# Shaping a nanobody against a HicB family antitoxin

The target was a type II toxin-antitoxin system HicB family antitoxin from Lactobacillaceae, or possibly one domain of it: MSESKFTSYPAVFSQVGHPITVVFPDIPELTVSGENYAEAIVNATTSLKRYLEKNRNSNPSSKPSALKNVRDSFPKNLVQLVAVELNN

The starting binder was a nanobody: QVQLVESVGGLVQPGDSLRLSCAASGPNFSEYEFAWFRQVPGKEREFVSHIRRDGSTNYADSVEGRFTISRDSAKRTVYLQMNTLAPEDTAAYYCAAILRVKPDGETVAYISSWGQGTLVTVSS

The predicted pose of the binder on its target:
Amino acid sequence: MSESKFTSYPAVFSQVGHPITVVFPDIPELTVSGENYAEAIVNATTSLKRYLEKNRNSNPSSKPSALKNVRDSFPKNLVQLVAVELNN
Amino acid sequence: QVQLVESVGGLVQPGDSLRLSCAASGPNFSEYEFAWFRQVPGKEREFVSHIRRDGSTNYADSVEGRFTISRDSAKRTVYLQMNTLAPEDTAAYYCAAILRVKPDGETVAYISSWGQGTLVTVSS
Repeated sequence: MSESKFTSYPAVFSQVGHPITVVFPDIPELTVSGENYAEAIVNATTSLKRYLEKNRNSNPSSKPSALKNVRDSFPKNLVQLVAVELNN
Repeated sequence: QVQLVESVGGLVQPGDSLRLSCAASGPNFSEYEFAWFRQVPGKEREFVSHIRRDGSTNYADSVEGRFTISRDSAKRTVYLQMNTLAPEDTAAYYCAAILRVKPDGETVAYISSWGQGTLVTVSS
């Protein structure tokens, strides 16, 4: 039986007008950028997927921060969940 | 970019059924896949179900056999039929629109849009 599962983390996007930078407060080593919002989301999703696949068996106790808390901490940024499909 | 609006949820009793709908506005409905997620206050948003472009479906273990996702291209609407509801199904339910791309030759599914969420309460 093939299952498709999603896991999500909040991400903080830089302001529009330059390469858009995306950071994950819960995974500080992940920083990506895109020339526009759509490219930035794709790059963020790709990097998060690779990170989670690489670390599948290591530290499962890291929980994503609540979206509301991250938005409160970054009130001038776009903050949105980035979700990754993890297939088994 | 598609915009998503969920139907009004509700307060129901254990064992009841409820059908949620998610209206999608914008171009290219048929190019999207769709998913439902849910979130209990104070917890992470969790996957519920997924429907692909070809109509194939996938479910979280906790809802499989009770919930059914479907899509109607003519009405530009995604549905979640929830049967045999239990108190643990109480949550805010969100629909999501998914696109697949191959940025480096590897297929990646990403969520392009989230709905605003709708509350479903199953009394205990």

The site combined a helical face (Ile41, Val42, Thr45, Thr46, Lys49, Arg50) with a patch of strands (Phe6, Leu81, Ala83, Glu85). The nanobody's CDR3 loop lay along the helix and joined CDR2 and the framework in covering the strands. Numbering is sequential along each chain and follows no antibody scheme.

Every structure and every effect on binding described here was predicted by computer, and none was measured. Each variant was built on the best design so far, called the template, and its mutations were kept only if it did better.

## CDR3 and the edge of CDR2

The first variant, valine 108 to asparagine with tyrosine 110 to arginine, was set against the template, and its predicted binding was far inferior. The binder's Val108 had rested on the target's Thr45 and Thr46, and its Tyr110 had covered Ile41, Val42 and Thr45. The variant could not be placed reliably on the target. An amide and a positive charge probably suited this methyl-rich surface poorly, though their effects could not be separated.

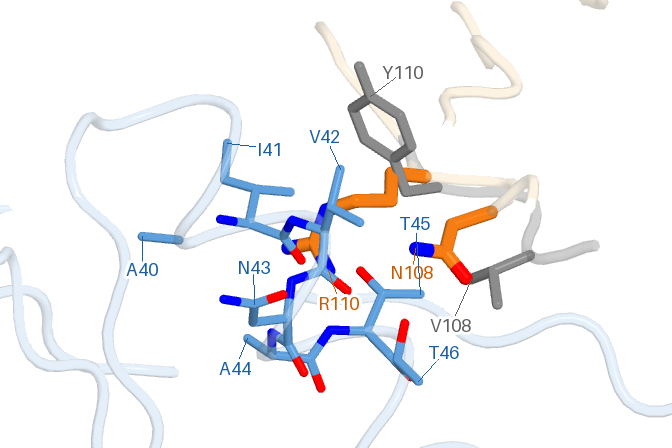
Valine 108 to asparagine and tyrosine 110 to arginine, overlaid on the template's pose near Ile41, Val42, Thr45 and Thr46, with old side chains gray, new ones orange and target residues blue. These views use one predicted model apiece and draw its polar contacts as dashes; a bond that most other predictions lack is treated as absent in the text.

Engineered into the template, asparagine 58 to leucine and alanine 109 to glutamine greatly loosened modelled binding. Asn58 in CDR2 had only brushed the target's Ser2 through Lys5, while Ala109 in CDR3 had grazed Thr45, Ala83 and Glu85. No dependable complex emerged. Glutamine may have been too large for the space, but leucine could also have contributed.

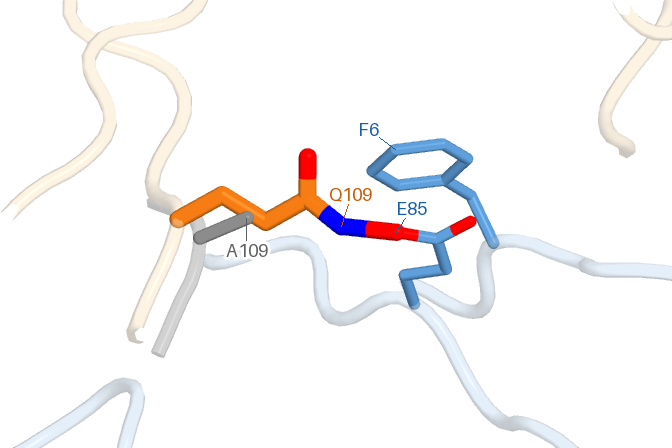
Alanine 109 to glutamine, beside the target's Phe6 and Glu85.

For this binder, asparagine 58 to aspartate with valine 101 to proline severely hindered predicted binding. Asn58 had been peripheral, whereas Val101 in CDR3 had leaned on the target's Val42. The variant's position was uncertain, perhaps because proline restricts the backbone and could have bent the loop away from the helix.

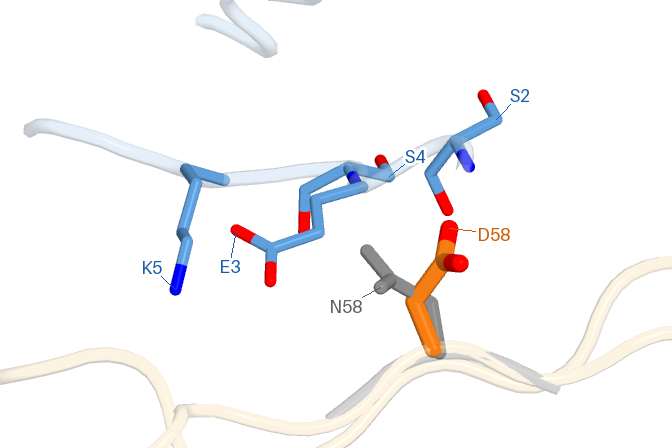
Asparagine 58 to aspartate, overlaid on the template's pose near the target's Ser2 through Lys5.

For asparagine 58 to aspartate alone, the computed call was no real difference. Asp58 made no lasting contact, and the binder's Trp114 lost its hydrogen bond to the backbone of the target's Leu81 at little apparent cost. This pointed to proline as the likely problem in the previous pair.

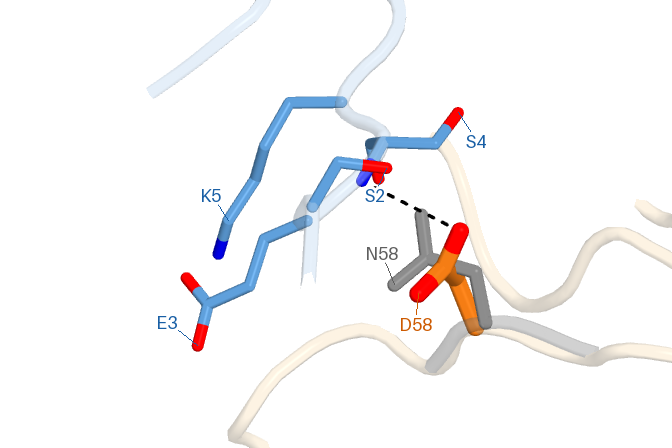
Asparagine 58 to aspartate, with the target's Ser2, Glu3, Ser4 and Lys5.

## Around the target's strands

Compared with the template, the variant carrying arginine 100 to lysine and isoleucine 111 to lysine was predicted to bind far less well. The binder's Arg100 had formed a salt bridge with the target's Glu85, and its Ile111 had sat against Ala83. Now the nanobody docked differently: Lys100 had no stable partner, while Lys111 took up the bridge to Glu85 and lay against Phe6 and Ala83. Supplying Glu85 with a positive charge was evidently not enough.

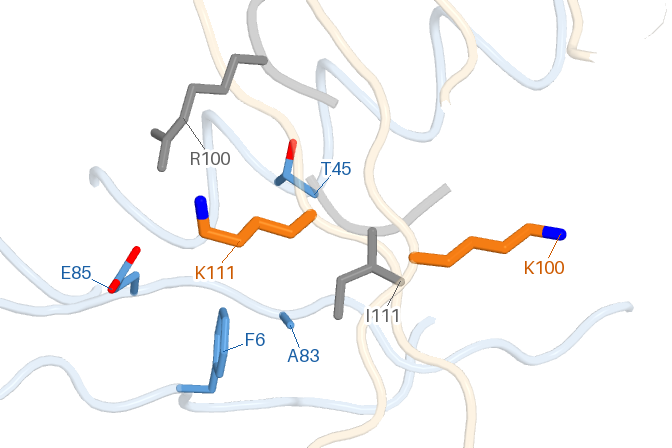
Arginine 100 to lysine and isoleucine 111 to lysine, with the target's Phe6, Thr45, Ala83 and Glu85.

Introducing serine 30 to aspartate and asparagine 58 to serine roughly preserved predicted binding. Position 30, in CDR1, engaged the target neither before nor after. Ser58 settled against the target's Ser4, while the binder's Trp114 again lost its hydrogen bond to Leu81. Position 58 seemed tolerant of small polar side chains.

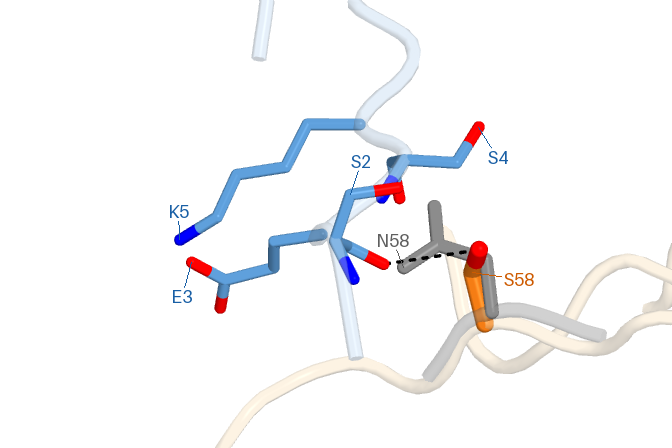
Asparagine 58 to serine, beside the target's Ser2 through Lys5.

## The helical face and the partners of Glu85

Tyrosine 110 to glutamate strongly hindered modelled binding. The binder's aromatic ring had spread across the target's Ile41, Val42 and Thr45, and with glutamate there no convincing pose remained. This mutation stood alone, so the loss belonged to position 110. Most likely, a carboxylate could neither match the ring's broad contact nor shed its water cheaply against nonpolar side chains.

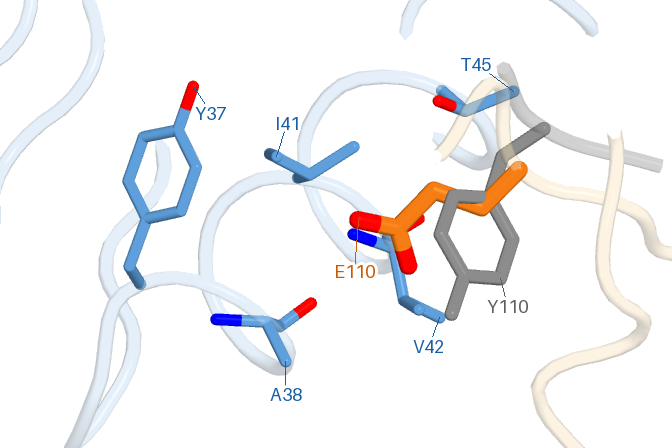
Tyrosine 110 to glutamate, overlaid on the template's pose near the target's Ile41, Val42 and Thr45.

For tyrosine 59 to leucine, the prediction was essentially no change. Tyr59 in CDR2 had made no consistent contact, and leucine only skimmed the target's Glu3 and Lys5. The binder's Arg52 lost its salt bridge to Glu85, suggesting that this bridge was dispensable here.

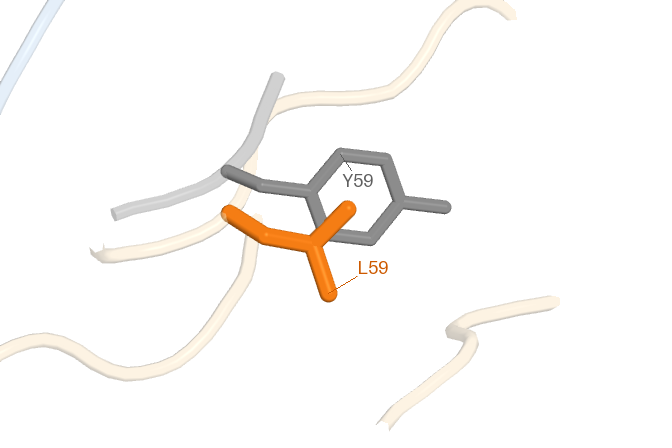
Tyrosine 59 to leucine, with no target residue near enough to draw.

The variant combining arginine 52 to leucine and tyrosine 110 to aspartate fell far below the template in predicted binding. It gave up both a salt bridge to the target's Glu85 and the ring against the helix, and it found no reliable position. Since the Arg52 bridge had already disappeared once without penalty, the acid at 110 was the stronger suspect.

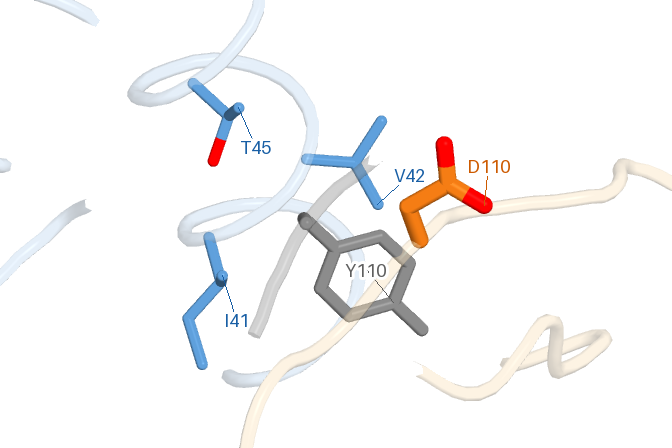
Tyrosine 110 to aspartate, overlaid on the template's pose beside the target's Ile41, Val42 and Thr45.

Built into the template, arginine 100 to tyrosine and tyrosine 110 to glutamate sharply weakened computed binding. Neutral tyrosine could not replace Arg100's salt bridge to the target's Glu85, and the complex was again poorly defined. Glutamate at 110 had been very damaging alone, so this said little about position 100.

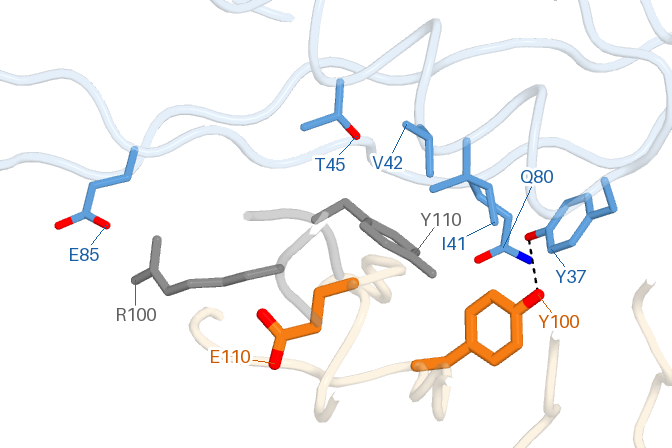
Arginine 100 to tyrosine and tyrosine 110 to glutamate, with target residues including Ile41, Val42, Thr45 and Glu85.

Arginine 52 to lysine with valine 108 to asparagine was a major hindrance to predicted binding. The old side chains had reached the target's Glu85 and its Thr45 and Thr46, respectively; the new ones could not be located with confidence. Lysine kept the charge, whereas asparagine made a nonpolar contact polar. That cast suspicion on Asn108, although it was never tested alone.

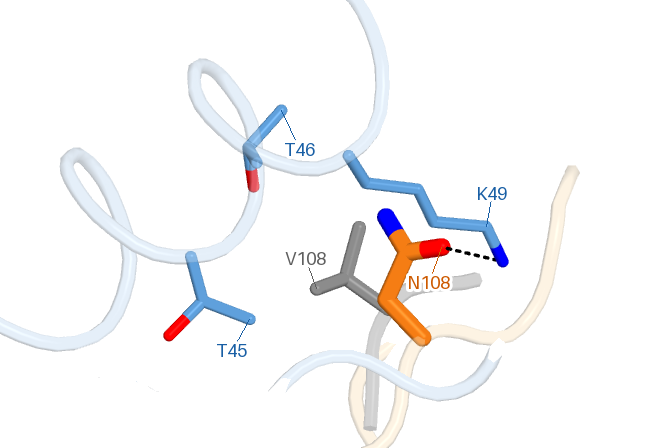
Valine 108 to asparagine, beside the target's Thr45, Thr46 and Lys49.

For threonine 107 to serine with valine 108 to isoleucine, the computed verdict was better binding, and this variant became the template. Thr107 had grazed the target's Lys49, and serine made no regular contact. Ile108 kept valine's partners, Thr45 and Thr46. Its extra carbon plausibly filled the space against their methyl groups more fully, though serine may have shared the credit.

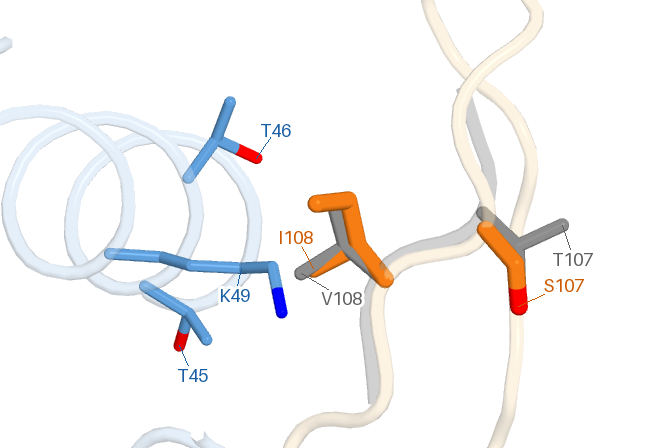
Threonine 107 to serine and valine 108 to isoleucine, with the target's Thr45, Thr46 and Lys49.

## CDR3 between helix and strands, and the CDR2 flank

Set against the new template, the variant with tyrosine 59 to glycine and alanine 109 to aspartate was far inferior in modelled binding. Tyr59 had lightly touched the target's Glu3, and Ala109 had sat near Thr45, Ala83 and Glu85. No trustworthy pose was found. Aspartate may have been crowded or repelled by Glu85, and glycine may have made CDR2 too flexible.

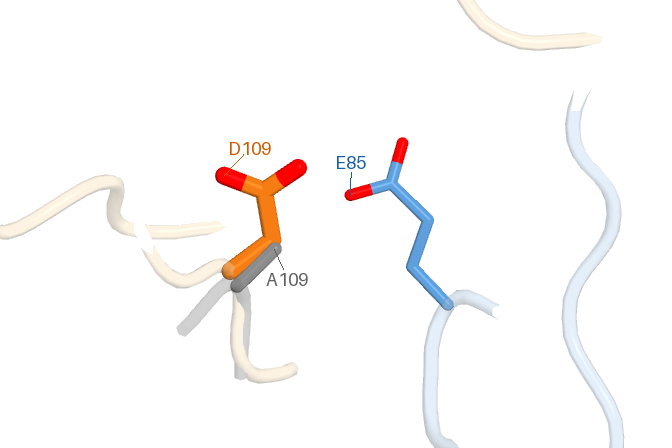
Alanine 109 to aspartate, overlaid on the template's pose beside the target's Glu85.

Engineered into the template, isoleucine 111 to valine tightened predicted binding and was carried forward. Isoleucine had pressed on the target's Ala83, whereas valine only brushed Ala83 and Ile41. Meanwhile, the binder's Trp114 gained a contact with Ala83. Trimming one side chain apparently let a larger neighbor settle onto the strand.

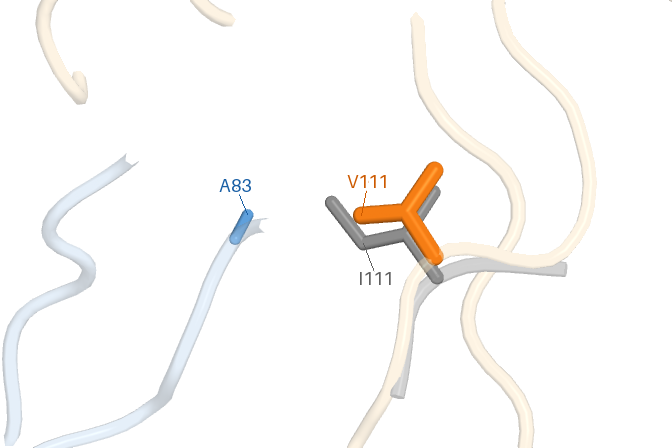
Isoleucine 111 to valine, next to the target's Ala83.

Aspartate 54 to glycine with proline 103 to valine helped modelled binding, and both mutations joined the template. Position 54 had no persistent contact in either form. Pro103, which lay on the target's Val42 in the starting design, by now only skimmed Thr46, and valine packed against that threonine. This closer nonpolar fit offered a plausible explanation, but an indirect effect of glycine could not be excluded.

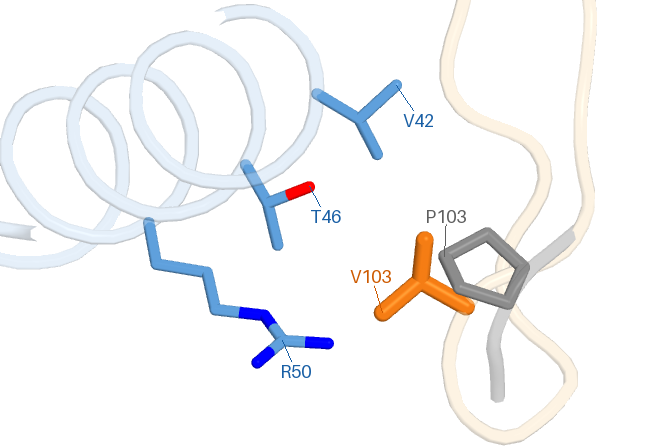
Proline 103 to valine, with the target's Val42, Thr46 and Arg50.

For tyrosine 59 to phenylalanine with arginine 100 to glycine, the prediction was much worse binding. Tyr59 had made only glancing contact with the target's Glu3, while Arg100 had paired with Glu85. The variant had no well-defined pose. Because position 59 had tolerated leucine earlier, the likelier cause was glycine, which removed the salt bridge and may have slackened CDR3.

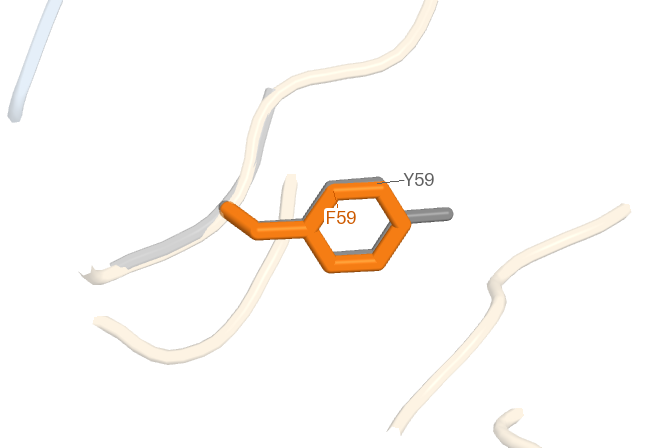
Tyrosine 59 to phenylalanine, overlaid on the template's pose, with no target residue close enough to show.

## The whole interface

The best design overall was: QVQLVESVGGLVQPGDSLRLSCAASGPNFSEYEFAWFRQVPGKEREFVSHIRRGGSTNYADSVEGRFTISRDSAKRTVYLQMNTLAPEDTAAYYCAAILRVKVDGESIAYVSSWGQGTLVTVSS

It carried aspartate 54 to glycine, proline 103 to valine, threonine 107 to serine, valine 108 to isoleucine and isoleucine 111 to valine. Its interface was modelled with confidence, and its predicted binding was far better than the starting nanobody's.

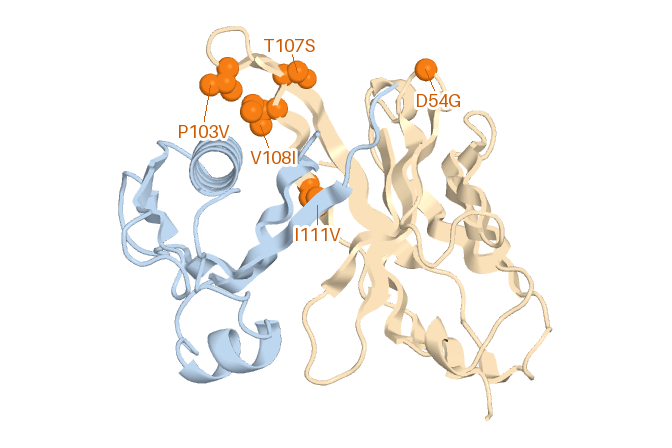
The final complex, with the target pale blue, the binder pale orange and side chains that differ from the start as orange spheres.

Along the target's helix, the predictions favored nonpolar cover from CDR3: the ring of Tyr110 over Ile41, Val42 and Thr45, with branched side chains at 108 against Thr45 and Thr46 and at 103 against Thr46. Ile108 and Val103 each arrived with a second mutation, so their individual value remained an inference. Farther along, the binder's Glu106 paired with Lys49 and Arg50.

On the strands, the favored design surrounded the target's Phe6 with Phe37, Phe47, His50, Ile98 and a small Ala109. Valine was preferred to isoleucine at 111, seemingly leaving room for Trp114 to lie across the target's Gln80, Leu81 and Ala83. Binder arginines at 52 and 100 met Glu85, with Arg100 looking the harder to spare, while positions 30, 58 and 59 accepted some changes without predicted gain or loss.

The clearest thing to avoid was an acid at binder position 110, followed by proline at 101. On the weaker evidence of paired mutations, the predictions also disfavored arginine at 110, asparagine at 108, a larger polar or acidic residue at 109, lysine at 111 and replacing Arg100.